# Side-chain requirements of a minibinder against a cytochrome c domain

The starting design is an 87-residue minibinder that rests two helices against a cytochrome c domain-containing protein from Gammaproteobacteria incertae sedis.

Starting design: SSAIEVRATRFFAYEWSRNLTLAKDLGVENSPDTRRFKRDANALLADFDRKMKAAGSDAERERIKRRSERRFDRISRRFLRRILAAQ

Target, possibly a single domain of the protein: MAVKKSRSGESVYTASCAGCHSIGVAGAPKFGNKADWASRLKRGMEDLVRVAIAGKGAMPPKGTCGTCSADELRAAIEHMTK

In silico complex, binder last:
Amino acid sequence: MAVKKSRSGESVYTASCAGCHSIGVAGAPKFGNKADWASRLKRGMEDLVRVAIAGKGAMPPKGTCGTCSADELRAAIEHMTK
Amino acid sequence: SSAIEVRATRFFAYEWSRNLTLAKDLGVENSPDTRRFKRDANALLADFDRKMKAAGSDAERERIKRRSERRFDRISRRFLRRILAAQ
């Protein structure tokens, strides 16, 4: 039986993103902080996913999740920005 | 962010991910040991971030980086010892 695995945004966040995004290390926008995310969200979710895939400054490519798909990274960003 | 802060922050990100991925693979992602690691790591990272923002020289930033990396390594080793011993 083939099992299609798509990790939830919460699972990806906890394993790969929370170390920095829970407290905003090195300028990372904080989990759930609307002000931190506001200008980034104006650029759009597709731009945020692209930046996450490539990495930026202190944020490693894919936030360290080398096996994450673009959809899994989008789910993690959606989890952080709600 | 300085290059020193960037390198340290990436080190912490990979250490966190390795530790939490192992916890998930071993079925202990919600255990008291994993909660302790997350708490201790977040407290260390908050202190690191505060000190880096206050630092006035690269020499100071390098000292902060090395001390913070040693502390992170200590809490990682304690965590790994505990979850592997429970297997």

Binder helix 1 makes most of the contacts. Val6, Thr9, Arg10, Ala13, Tyr14 and Ser17 follow the target loop from Gly57 to Thr64, while Trp16, Leu20 and Lys24 meet a helical stretch between target Ser11 and Gly19. From helix 2, Asn42 hydrogen-bonds to target Ser22, and Leu45, Phe48 and Asp49 reach target Gly19, Val25 and Ala26, respectively.

All structures and effects come from comparing computed models, and none is measured. Each mutant is built on and judged against the best design so far, called the reference, and every swap is in the binder.

## 1. L45I + D49N

In helix 2, Leu45 lies against target Gly19 and Asp49 hydrogen-bonds to the backbone of target Ala26. Replacing both is predicted to be strongly deleterious. The mutant has no reliable placement on the target, so its contacts cannot be read. Altered branching at position 45 or the lost charge at 49 could be responsible.

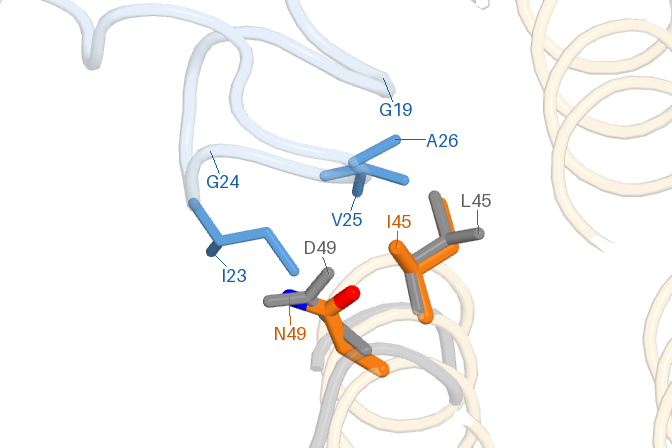
L45I + D49N, with old side chains in gray, new ones in orange, and target residues including Gly19, Val25 and Ala26 in blue. Here and below, any dashes link polar atoms that lie close in one sampled model; some don't hold up in repeat predictions, and the text doesn't count them.

## 2. S1L + D49E

Terminal Ser1 only grazes target Ala26, whose backbone bonds to Asp49. With these swaps the modelled interface deteriorates. Leu1 now rests on Ala26, and Glu49 keeps the hydrogen bond while reaching target Val25. The contacts do not explain the decline, although the longer glutamate may be costlier to hold in place.

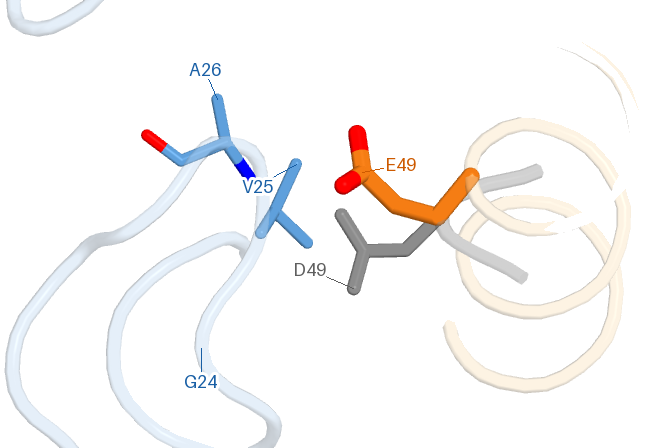
D49E beside target Gly24, Val25 and Ala26.

## 3. Y14Q + D49F

Tyr14 in helix 1 covers target Pro60 and Thr64, and Asp49 ties helix 2 to target Ala26. The modelled interface deteriorates sharply, leaving no dependable binding geometry. Glutamine offers no ring to lay against proline, and a phenylalanine side chain cannot replace the backbone hydrogen bond, so either swap may contribute.

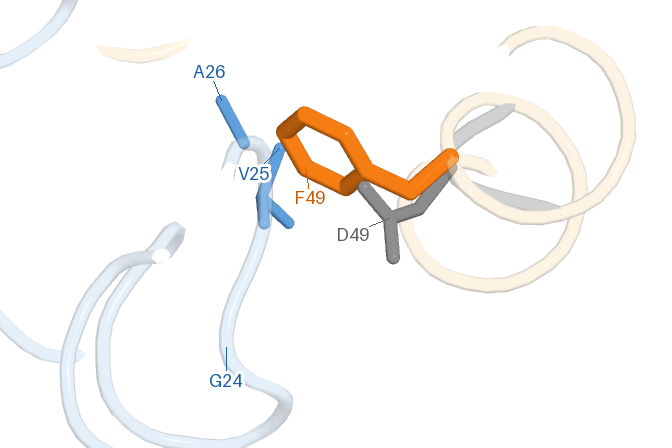
D49F near target Gly24, Val25 and Ala26, with the mutant superimposed on the reference pose.

## 4. R10K + Y14Q

Arg10 hydrogen-bonds to the backbone of target Gly57 and Met59 and lies along Ala58 and Pro60. One helical turn away, Tyr14 contacts target Pro60 and Thr64. This pair is predicted to be highly deleterious, and the binder cannot be positioned with confidence. Lysine keeps the charge but lacks arginine's broad array of hydrogen-bond donors, which, together with the missing ring, probably loosens the hold on this loop.

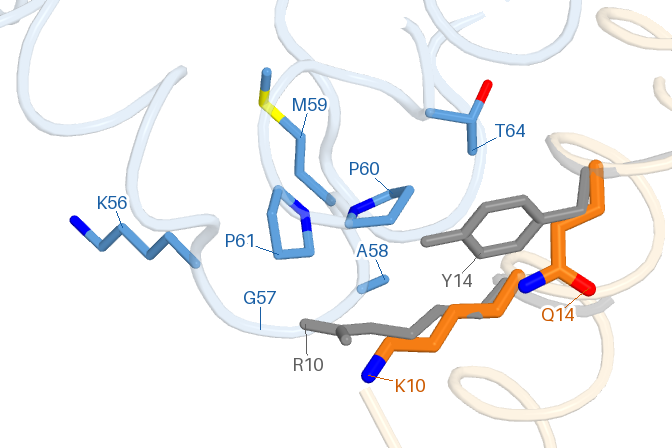
R10K + Y14Q along the target loop from Lys56 to Pro61, with Thr64.

## 5. T9V + F11Y

Thr9 sits against target Ala58, whereas Phe11, also in helix 1, has no consistent partner on the target. The combination is predicted to be beneficial and becomes the reference. Val9 touches both Ala58 and Val25 of the target, although binder Phe48 loses its contact with Val25. Tyr11 stays out of the interface. Exchanging threonine's hydroxyl for a methyl plausibly suits this nonpolar patch, but neither swap is tested alone.

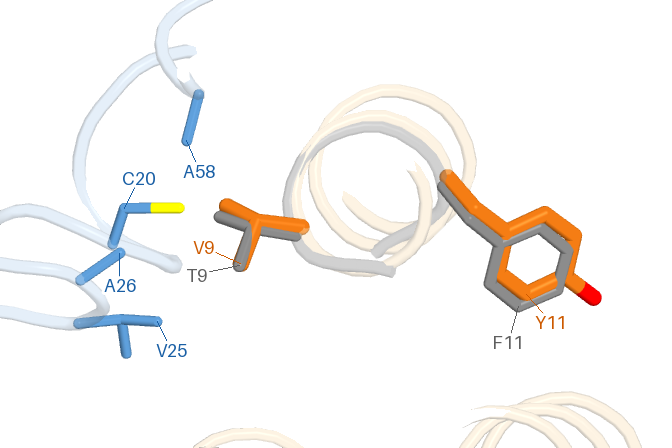
T9V + F11Y with target Cys20, Val25, Ala26 and Ala58.

## 6. E5D + Y14F

Glu5, early in helix 1, leans on target Ala26, and Tyr14 on target Pro60 and Thr64. Trimming both side chains is predicted to be deleterious. Phe14 keeps the ring contacts, but Asp5 no longer engages the target steadily, and binder Arg10 loses its bond to the target Met59 backbone. Small changes may therefore shift the helix enough to disturb an unchanged neighbour.

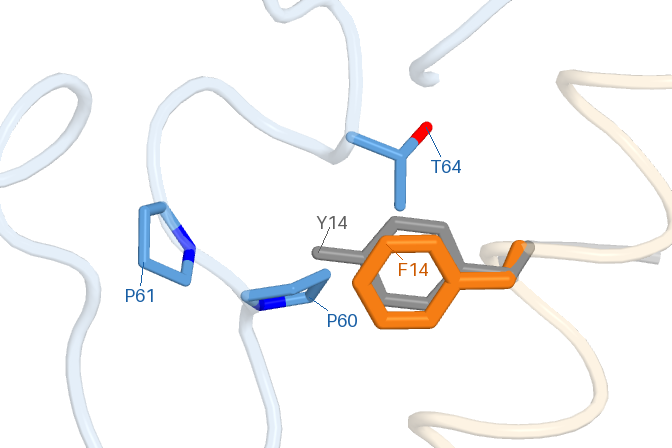
Y14F beside target Pro60, Pro61 and Thr64.

## 7. Y14E + K38E

Glutamate replaces both Tyr14, the partner of target Pro60 and Thr64, and Lys38, which brushes target Thr14 from helix 2. The predicted effect is severely deleterious, with no credible docked arrangement. A carboxylate is probably a poor substitute for a ring over proline, though the charge reversal at position 38 may also matter.

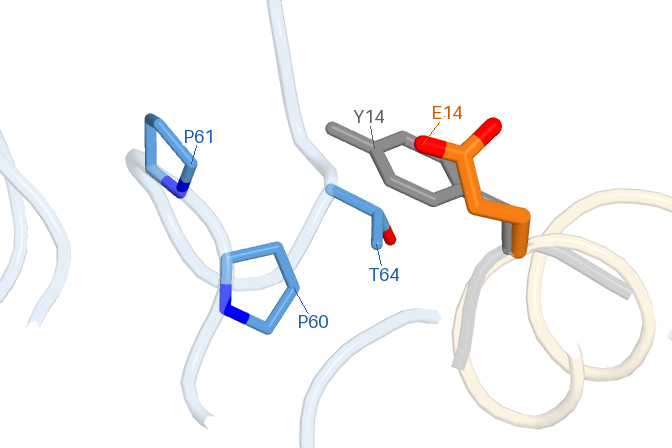
Y14E with target Pro60, Pro61 and Thr64.

## 8. A46L + D49N

In helix 2 of the reference, Ala46 scarcely reaches target Ile23, while Asp49 touches target Val25 and bonds to the Ala26 backbone. Here the modelled interface deteriorates. Leu46 settles against Ile23 and binder Phe48 regains Val25, whereas Asn49 keeps the hydrogen bond but loses Val25. The added nonpolar contact may fail to offset the loss of aspartate, or leucine may itself fit awkwardly.

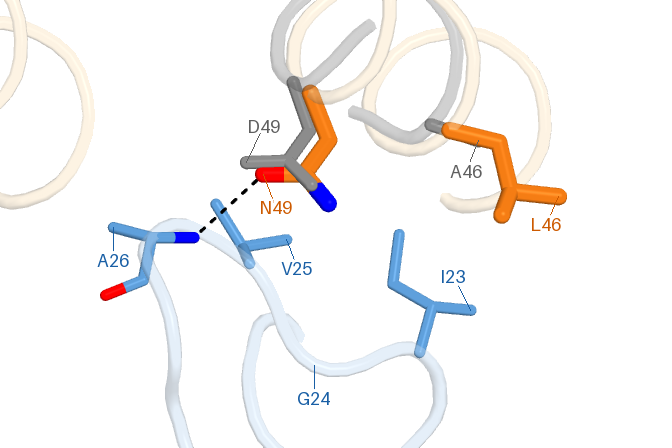
A46L + D49N against target Ile23 to Ala26.

## 9. Y14R + M52I

Tyr14 rests on target Pro60 and Thr64, while Met52 in helix 2 makes no lasting target contact. The mutant is predicted to be deleterious. Arg14 leaves Pro60 and only skims Thr64, and Ile52 remains unengaged. Lost packing over the proline is the likelier cause, although an indirect effect of Ile52 cannot be excluded.

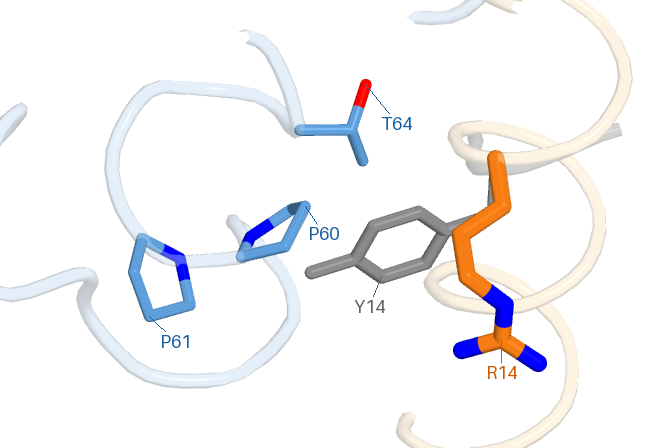
Y14R near target Pro60, Pro61 and Thr64.

## 10. V6I + L20M

Toward opposite ends of helix 1, Val6 meets target Gly57 and Ala58, and Leu20 meets target Ala15. These conservative swaps cause the modelled interface to deteriorate. Both new residues keep the same partners, so the contacts offer no explanation. Packing against such small target residues may be sensitive to exact side-chain shape.

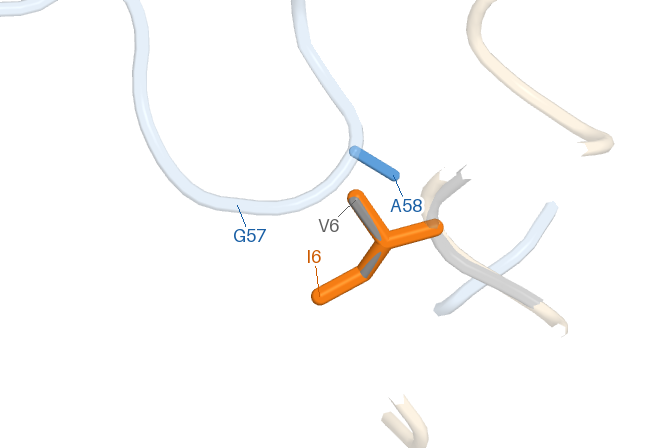
V6I against target Gly57 and Ala58.

## 11. R10Q + L20Y

Arg10 bridges the target backbone at Gly57 and Met59 while touching Ala58 and Pro60, and Leu20 covers target Ala15. The predicted outcome is deleterious. Gln10 retains the Gly57 bond and the Ala58 contact but loses Met59 and Pro60. Tyr20 spreads over target Thr14 and Ala15, and binder Asn42 loses its bond to target Ser22. Glutamine seems too short to span the loop, and the bulky tyrosine may also displace the binder.

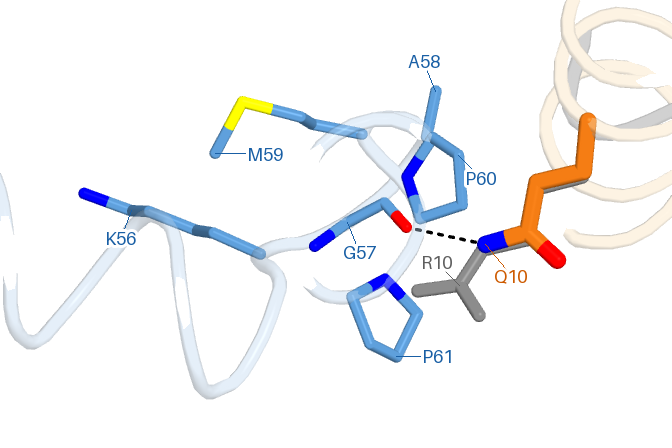
R10Q beside the target loop from Lys56 to Pro61.

## 12. I4V + K38M

Ile4 in helix 1 has no stable target contact, and Lys38 lies at the very edge of target Thr14. The modelled interface improves, and both swaps join the reference. Val4 is still unengaged and Met38 still marginal, so direct contacts do not account for the gain. Removing a charge at the rim, or adjusting the binder's own packing, might contribute.

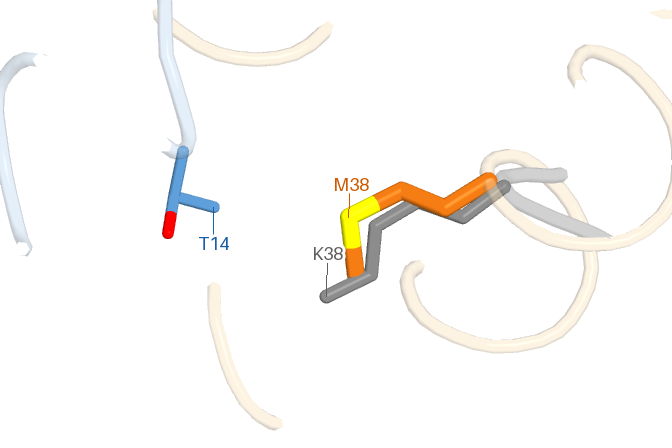
K38M near target Thr14.

## 13. A13K + L20A

Within helix 1, Ala13 fits against target Pro60 and Leu20 against target Ala15. Enlarging the first while shrinking the second makes the modelled interface deteriorate greatly. No trustworthy complex emerges. Lysine may crowd a space suited to a methyl group, while alanine at position 20 may fall short of the target helix.

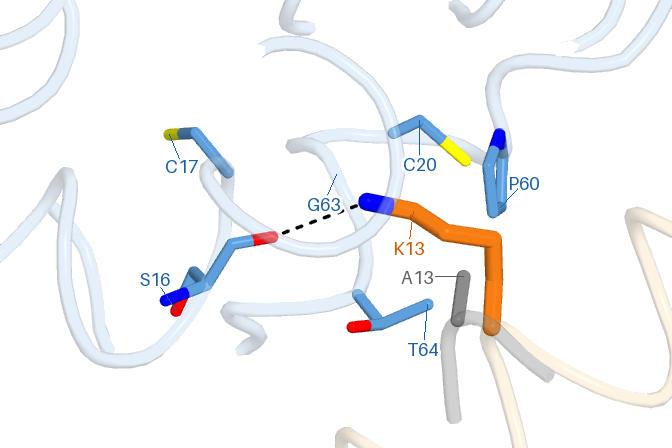
A13K among target Ser16, Cys17, Cys20, Pro60 and Thr64.

## 14. R10I + W16Q

Arg10 holds the target loop from Gly57 to Pro60. Trp16 bonds to the backbone of target Thr14 and lies across Ala18 and Gly19. Their joint replacement is predicted to be strongly deleterious, and the binder's position becomes uncertain. Isoleucine has no side-chain donors and glutamine lacks the broad indole face, so attachment probably suffers at both the target loop and the target helix.

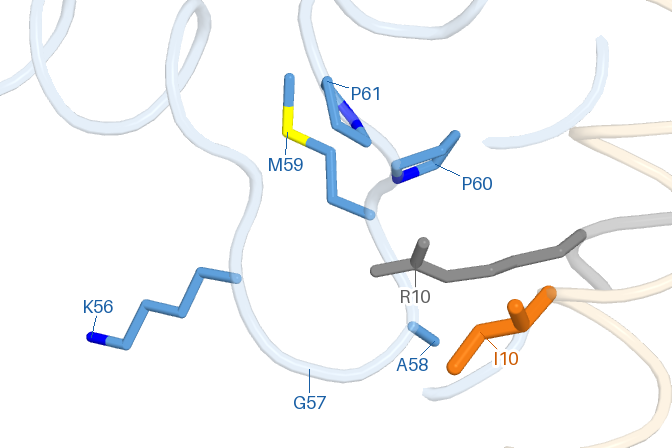
R10I with the target loop from Lys56 to Pro61.

## 15. F12L + K24F

Phe12 makes no persistent contact with the target, while Lys24, further along helix 1, hydrogen-bonds to target Ser11. This mutant is predicted to be beneficial and is carried forward as the reference. Phe24 gives up the hydrogen bond and lies across target Ser11, Thr14 and Ala15, while Leu12 stays outside the interface. A ring covering this helical surface may be worth more than a polar bond competing with water, though Leu12 could help indirectly.

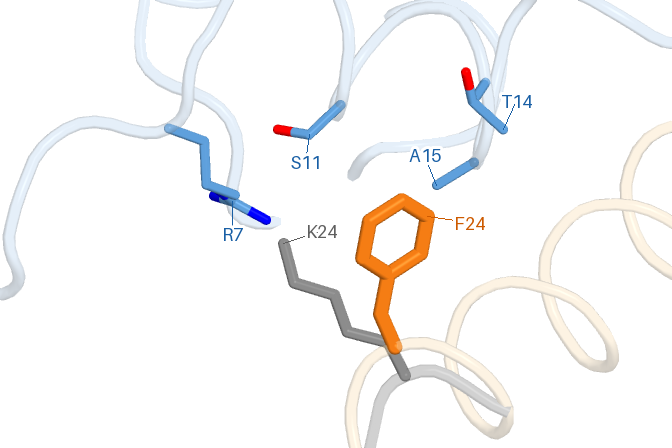
K24F beside target Arg7, Ser11, Thr14 and Ala15.

## 16. E5R + D49N

In this reference Glu5 makes only glancing contact with target Ala26, while Asp49 bonds to that residue's backbone and touches target Val25. With both acids replaced, the modelled interface deteriorates. Arg5 rests more fully on Ala26 and Asn49 preserves the aspartate's interactions, leaving the result unexplained by contacts. The shift toward positive charge near this loop is one possible cause.

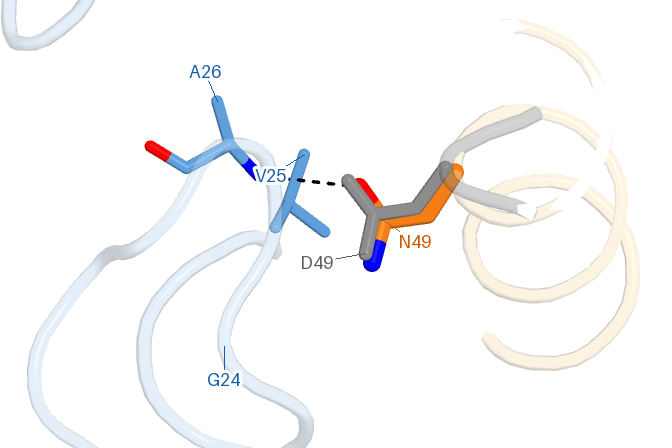
D49N next to target Gly24, Val25 and Ala26.

## The resulting design and what the predictions favor

The best design is mutant 15, which carries I4V + T9V + F11Y + F12L + K24F + K38M. Its interface is modelled with confidence and is predicted to be far better than that of the starting design.

Final sequence: SSAVEVRAVRYLAYEWSRNLTLAFDLGVENSPDTRRFMRDANALLADFDRKMKAAGSDAERERIKRRSERRFDRISRRFLRRILAAQ

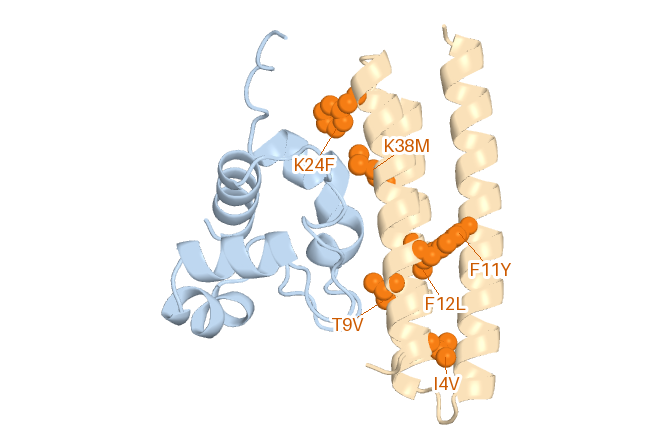
The whole final complex, with the target in pale blue, the binder in pale orange and side chains that differ from the start as orange spheres.

Because the swaps come in pairs, preferences at single positions remain inferences. Against the target loop from Gly57 to Thr64, the predictions favor a binder with arginine at position 10 to bridge the backbone, tyrosine at 14 to cover the proline, and compact nonpolar residues at 6, 9 and 13. Against the target's helical stretch they favor larger hydrophobic side chains, namely Trp16, Leu20 and Phe24. On helix 2 they favor Leu45 over target Gly19 and the short, charged Asp49 at the target Ala26 backbone. Binder Ser17 and Asn42 add hydrogen bonds and Phe48 adds packing, although alternatives there are untested.

The predictions disfavor every tested mutant that replaces Arg10, Tyr14, Leu20 or Asp49, even with a close chemical relative. They also argue against a long, charged residue at position 13 and against losing the ring at 16, and extra contacts alone do not ensure improvement. The modelled target is best served by a binder that preserves the hydrogen bonds to its backbone and covers its glycine, alanine and proline surfaces with closely fitting nonpolar groups.